# Minibinder design against a Ruminococcus transglutaminase domain-containing protein

The target is a transglutaminase domain-containing protein from Ruminococcus, possibly a single domain of it.

Target sequence: MRTNCRGLALLLASLLRKSGIKARHITCLPFEEPFNDCHVVVDCLLPSGQRIMLDPTQRLYYTDKNGAYVSLEKLRTMLINGEAPVPNADASYNGGAFSADDNIEYMTKNTLRFSRGKQYADGTDIENSELIPAEYPTDAFPESRRHIFTHNAELFWRM

Starting binder sequence: MLLKIIDEFFDEKGDVFEEFLEFFEEIAENKPTMNSMEFVQKLQEVPQKFFEYIFDDDDDDDDDDDEFYEIIDEIDDLLLKYYKKNGLFKFRED

Backbone model:
Amino acid sequence: MRTNCRGLALLLASLLRKSGIKARHITCLPFEEPFNDCHVVVDCLLPSGQRIMLDPTQRLYYTDKNGAYVSLEKLRTMLINGEAPVPNADASYNGGAFSADDNIEYMTKNTLRFSRGKQYADGTDIENSELIPAEYPTDAFPESRRHIFTHNAELFWRM
Amino acid sequence: MLLKIIDEFFDEKGDVFEEFLEFFEEIAENKPTMNSMEFVQKLQEVPQKFFEYIFDDDDDDDDDDDEFYEIIDEIDDLLLKYYKKNGLFKFRED
């Protein structure tokens, strides 16, 4: 699989922000190593107030069965509960066929930690932050790095 | 004008940046005729079109991250100047 998803998400988030739409890249991670097995997507707040995950690697977004947009946080909840998201009809993998089943299988395993880079959704600089599962203790990390890890989902997803 | 600035910063990548800017400018000029989701989905086409011509599959990850961020910063600066000058931040109501 081509692994340029970070560059695509960074560029998309920048284009969205310069267009007046709050957006940020989010790294989606597995529960445990290897952490370099990751996928980067865009967490986007539409002007309507709706949150949506955008995956420019596949020109992909999801809706639920009622047609409501699926944010990255909502996607994790749906996948945990076994609820299937609905991909947009025009999703594609550059030069190849899109497989929603493959994406869902991957994201089911890789929406268990999230890393937010050094920027808010409006592009202002912030400290790095990583949302980790409650069962993963923050004191498993060197003391100098413990402040970037959090169990607080509300604070992490705030835009 | 933007093409000349990009050519100066990205060496011989002018054709790719011209196509990128023309595609983006078309989207931006049609922004008032689209709701926010129509606009967002059109913007999702832009990164892949840009990356097809800029970065190879065989790129060295160590050096590419720094060069990539410089390119993004320069694009951000150009887009900011464009939007300030042209005022293209409004959408059709959803």

Every structure and binding outcome described here is predicted by computation rather than measured.

Round 1. The starting binder takes isoleucine in place of Met37, leucine in place of Phe39, arginine in place of Gln44 and lysine in place of Phe89. Predicted affinity falls sharply, and no reliable pose emerges. Gln44 originally hydrogen-bonds to the target's backbone beside its Arg59, so arginine here may suffer charge repulsion, though no mutation is tested alone.

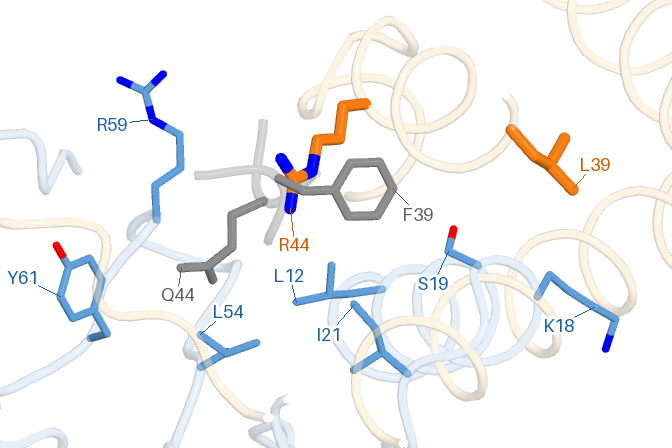
Arginine at 44 and leucine at 39, overlaid on the earlier pose near target Leu12, Ile21 and Arg59, with old side chains gray, new ones orange and target residues blue. Throughout, dashed lines are the polar contacts of just the one model drawn; the discussion ignores those that don't recur across predictions.

Round 2. The binder gets leucine in place of Val40, tyrosine in place of Phe51, methionine in place of Glu52 and asparagine in place of Asp94. Predicted binding is greatly reduced, with no dependable placement. Val40 originally fits against target Leu16, Leu46 and Leu54, and Phe51 against Gly7, Leu8 and Leu11. Extra bulk or a hydroxyl may suit these nonpolar sites poorly.

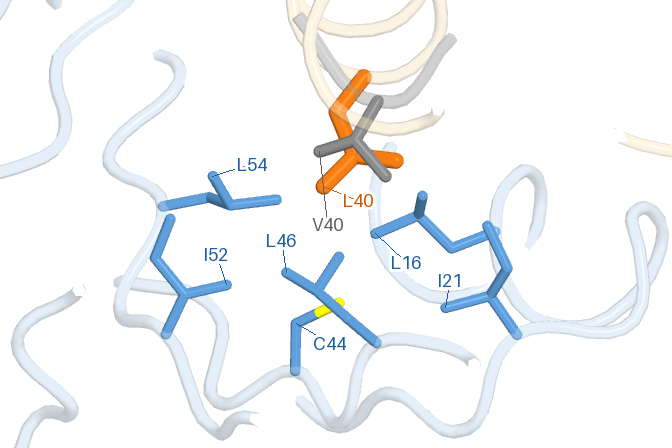
Leucine in place of Val40, near target Leu16, Leu46 and Leu54.

Round 3. The mutations are isoleucine in place of Met37, leucine in place of Phe39, methionine in place of Gln44 and isoleucine in place of Gln48. Together they are predicted to diminish binding. Both replaced glutamines give up hydrogen bonds to the target's backbone, which nonpolar side chains cannot make. Leu39 only grazes target Ser19 and Ile21, where the larger ring rested.

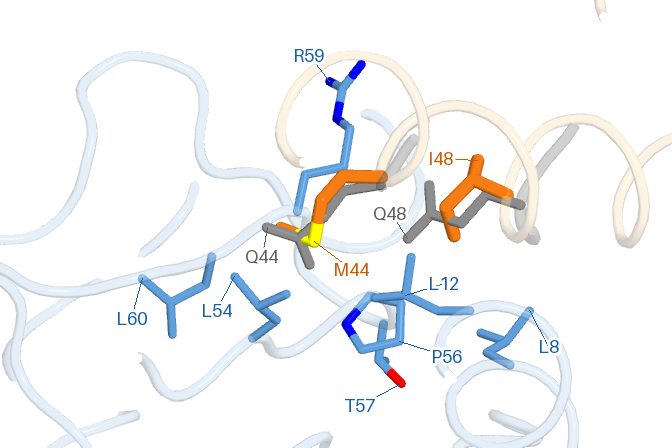
Methionine at 44 and isoleucine at 48, near target Leu54, Thr57 and Arg59.

Round 4. This binder has glutamate in place of Phe39, tyrosine in place of Pro47, glutamate in place of Asp76 and methionine in place of Phe89. The set is predicted to be very harmful, and the pose becomes uncertain. Pro47 originally nestles among target Leu8, Leu11 and Leu12, probably leaving little room for tyrosine. Glu39 would also bring charge beside target Ile21.

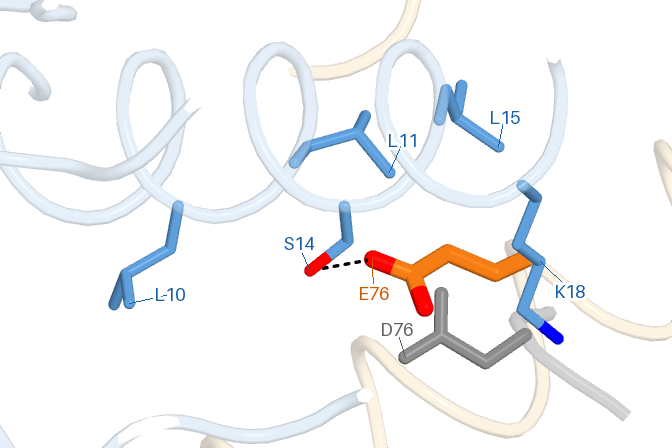
Glutamate in place of Asp76, near target Ser14 and Lys18.

Round 5. The binder's third helix receives arginine in place of Ser36, proline in place of Val40, leucine in place of Gln41 and glutamate in place of Pro47. Predicted affinity falls steeply, without a trustworthy pose. Proline at 40 could distort the helix, while glutamate at 47 would bury a charge among the target's leucines.

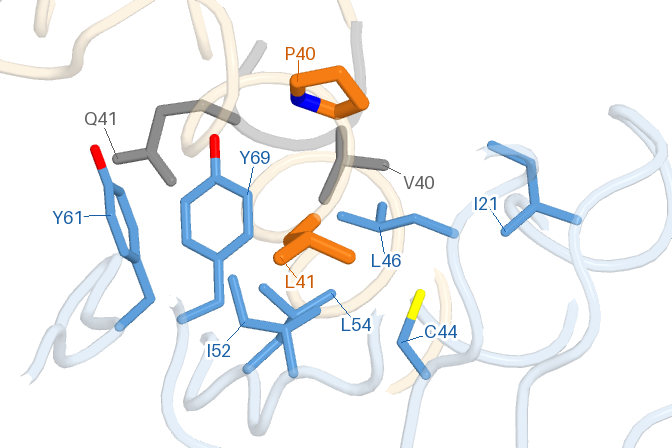
Leucine at 41 and proline at 40, overlaid on the earlier pose near target Leu46, Leu54 and Tyr61.

Round 6. The same helix takes leucine in place of Met37, tryptophan in place of Gln41, leucine in place of Gln44 and methionine in place of Phe51. Predicted binding is reduced. Trp41 lies against target Tyr61 and Tyr69, but the hydrogen bonds from both glutamines disappear and Met51 reaches only target Leu8. The new nonpolar contacts apparently fail to compensate.

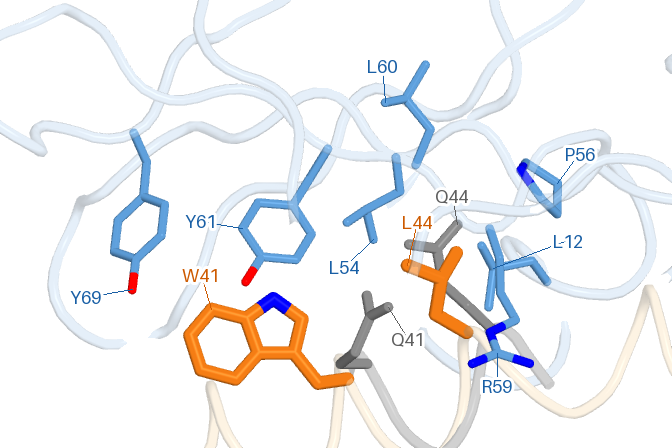
Leucine at 44 and tryptophan at 41, near target Leu54, Arg59 and Tyr61.

Round 7. The binder carries alanine in place of Pro47, methionine in place of Phe51, leucine in place of Phe68 and tyrosine in place of Phe91. The combination is predicted to be harmless, with no clear gain. Ala47 still touches target Leu11 and Leu12, and Met51 covers Gly7, Leu8 and Leu11, suggesting that similar nonpolar side chains can serve here. The starting design remains the running best.

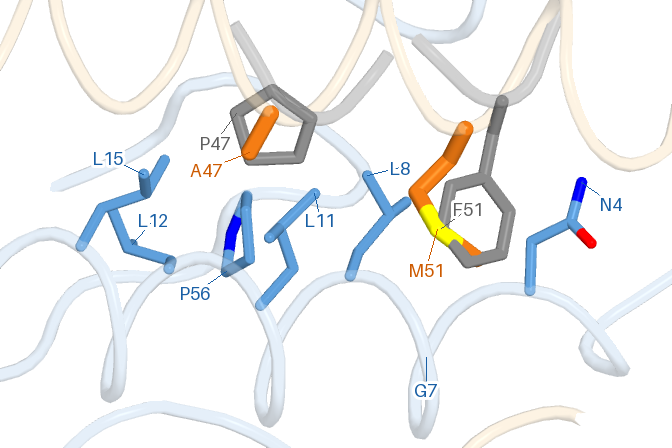
Methionine at 51 and alanine at 47, near target Leu8, Leu11 and Leu12.

Round 8. Next come histidine in place of the binder's Leu43, glycine in place of Val46, glutamate in place of Gln48 and phenylalanine in place of Tyr69. Predicted binding is severely reduced, and the binder cannot be placed with confidence. Leu43 and Val46 originally cover target Leu15. A polar ring and a helix-weakening glycine could both undermine that packing.

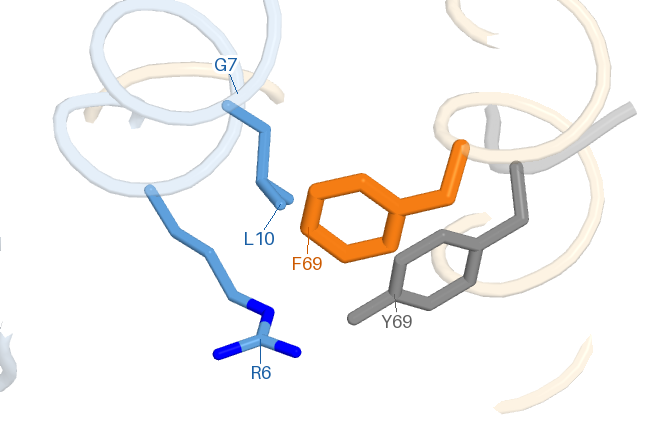
Phenylalanine in place of Tyr69, overlaid on the earlier pose near target Arg6, Gly7 and Leu10.

Round 9. The binder receives tyrosine in place of Gln41, tryptophan in place of Ile72, glutamine in place of Leu79 and aspartate in place of Leu80. Predicted affinity falls. Tyr41 hydrogen-bonds to target Asn88 and Asp90, and Asp80 pairs with target Lys118. However, the binder shifts, and Trp72 loses isoleucine's contact with target Leu11, perhaps because the ring is too bulky.

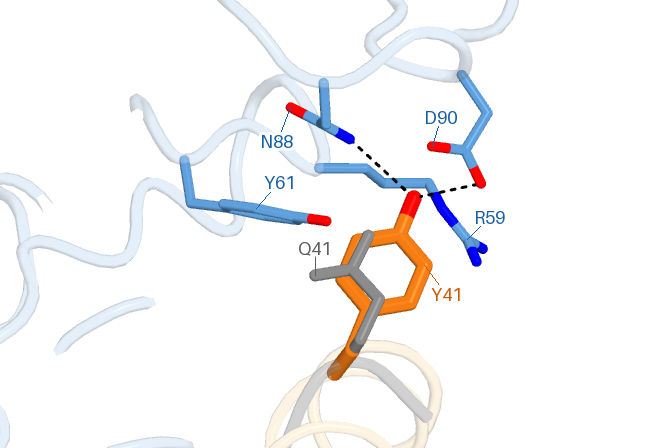
Tyrosine in place of Gln41, near target Arg59, Tyr61, Asn88 and Asp90.

Round 10. The mutations are alanine in place of Pro47, isoleucine in place of Gln48, serine in place of Phe55 and leucine in place of Asp73. They are predicted to boost binding. Ile48 trades backbone hydrogen bonds for packing against target Leu8 and Arg59, and Leu73 reaches target Leu10, which the aspartate did not. Ala47 sits against target Leu11 and Leu12 and probably suits the helix better than proline, while Ser55 makes no lasting contact. Added nonpolar packing may outweigh the lost hydrogen bonds, including those of binder Gln41. Ala47 and Ile48 have each appeared without a gain, so credit stays with the set, which becomes the running best.

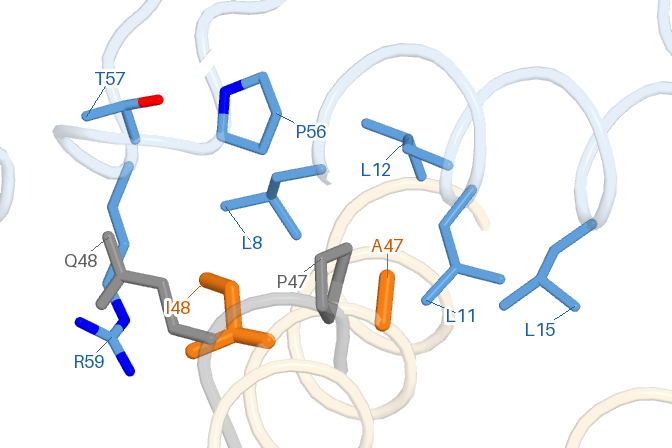
Alanine at 47 and isoleucine at 48, near target Leu8, Leu11, Leu12 and Arg59.

Round 11. The running best takes methionine in place of Phe23, isoleucine in place of Met37, methionine in place of Phe51 and proline in place of Glu93. Predicted binding is improved. Flexible Met51 keeps the ring's contacts with target Asn4, Gly7 and Leu8 and adds Leu11, which binder Phe20 now also touches. Binder Gln41 regains its hydrogen bond to target Asp90. Ile37 retains only target Tyr61, and positions 23 and 93 make no stable contact. Better coverage of Leu11 may explain the gain, although Met51 brought none in earlier combinations. All four mutations carry forward in the new running best.

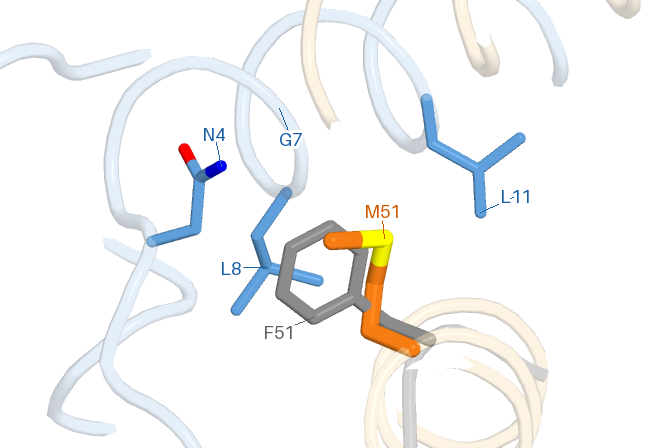
Methionine in place of Phe51, near target Asn4, Gly7, Leu8 and Leu11.

Round 12. The running best gets asparagine in place of Phe50, tyrosine in place of Glu52, histidine in place of Tyr69 and histidine in place of Leu80. Predicted affinity falls a long way. Asn50 no longer touches target Leu11, and the shorter His69 keeps a hydrogen bond to target Gln119 but loses the one to His25. Binder Asp66 also loses its salt bridge to target Arg6. Both nonpolar and polar losses probably contribute.

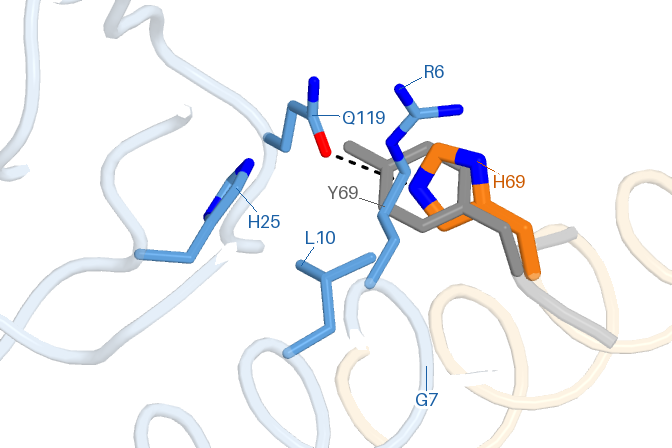
Histidine in place of Tyr69, near target Arg6, Leu10, His25 and Gln119.

Round 13. The binder is given methionine in place of Phe24, tryptophan in place of Glu45, glutamate in place of Asp65 and glutamine in place of Leu79. This is predicted to diminish binding greatly. The pose moves, Met24 keeps target Leu15 but leaves Lys18, and uncharged Trp45 forfeits the salt bridge to target Arg59. Glu65 pairs with target Arg6 while binder Asp66 lets go, so that bridge probably adds little.

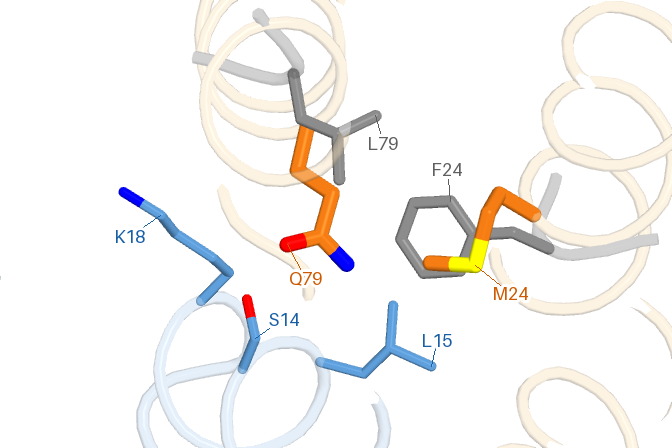
Glutamine at 79 and methionine at 24, near target Ser14, Leu15 and Lys18, with the old binder overlaid on the new pose.

Round 14. The running best receives methionine in place of Phe24, tryptophan in place of Gln44, alanine in place of Asp64 and glutamine in place of Asp76. Predicted binding is much reduced. Trp44 touches more of the target, including Leu54 and Arg59, but the binder shifts and Met24 loses hold of target Leu15 and Lys18. Neutral Gln76 still hydrogen-bonds to target Ser14, yet lacks aspartate's salt bridge to Lys18 and its bond to the Ala121 backbone, which are likely costly losses.

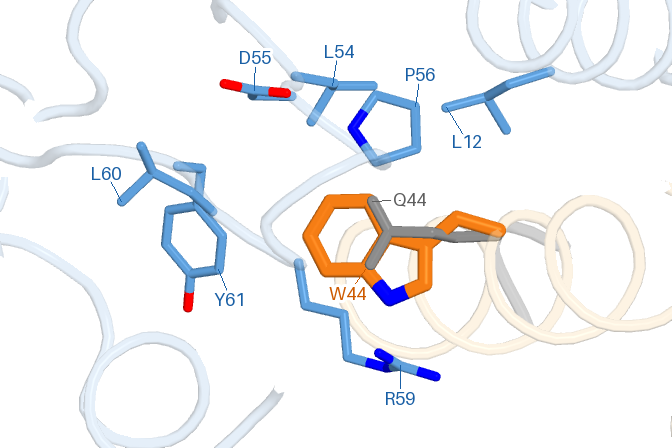
Tryptophan in place of Gln44, near target Leu12, Leu54, Pro56 and Arg59.

Round 15. The binder takes methionine in place of Phe24, methionine in place of Gln44, methionine in place of Leu80 and glutamine in place of Arg92. The set is predicted to be strongly harmful. Met24 only brushes target Leu15, and Met80 leaves target Ala121 and Asp122 for Lys18. Met44 adds target Arg59, but binder Glu45 loses its packing there. Every variant with Met24 fares badly, suggesting that the phenylalanine ring matters, though it is never changed alone.

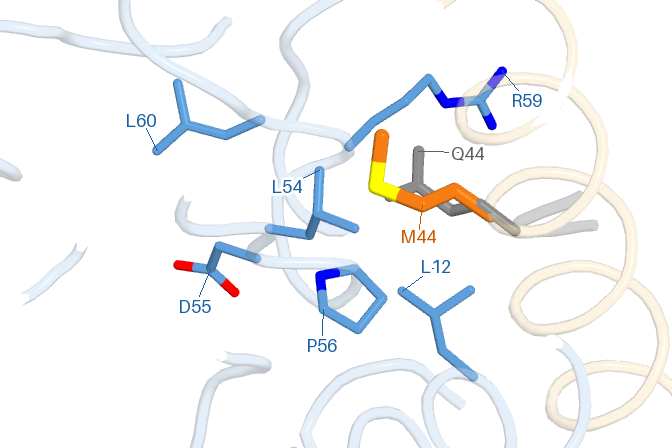
Methionine in place of Gln44, near target Leu12, Pro56 and Arg59.

The best design overall comes from round 11 and includes the mutations of round 10. Its predicted binding is greatly improved over the start, and its interface is modelled with confidence.

Final binder sequence: MLLKIIDEFFDEKGDVFEEFLEMFEEIAENKPTMNSIEFVQKLQEVAIKFMEYISDDDDDDDDDDDEFYEIILEIDDLLLKYYKKNGLFKFRPD

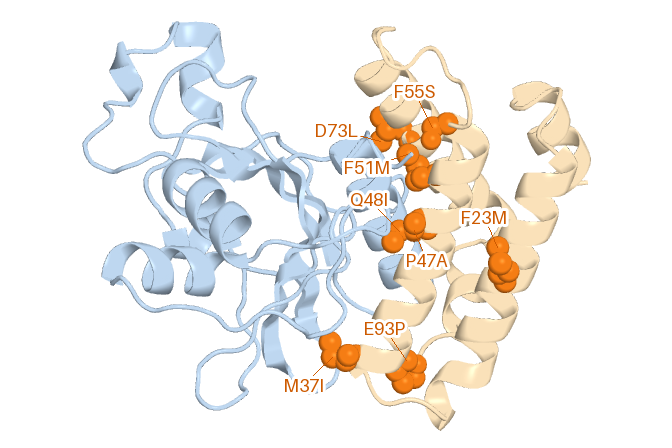
The final complex, with the target pale blue, the binder pale orange and side chains that differ from the start as orange spheres.

The predictions favor a closely fitted nonpolar surface over the target helix bearing Leu8, Leu10, Leu11, Leu12, Leu15 and Leu16. On the binder, that means aromatic rings at 20, 24 and 50, a small residue at 47, and medium-sized nonpolar side chains at 43, 48, 51, 72 and 73. Binder Phe39 and Val40 extend the surface to target Ile21 and Leu54.

Around this core, the predictions favor acidic binder residues at 45, 66 and 76, facing target Arg59, Arg6 and Lys18. They also favor binder Tyr69, which reaches target His25 and Gln119, and glutamine at 41 and 44. Every set replacing either glutamine lowers predicted binding.

The changes to avoid appear to be charge or polarity against the target's leucines, extra bulk at binder positions 40, 47 and 72, loss of the rings at 24, 39 and 50, and new prolines or glycines in the contacting helices. Because mutations always come in groups, each single-position preference remains an inference.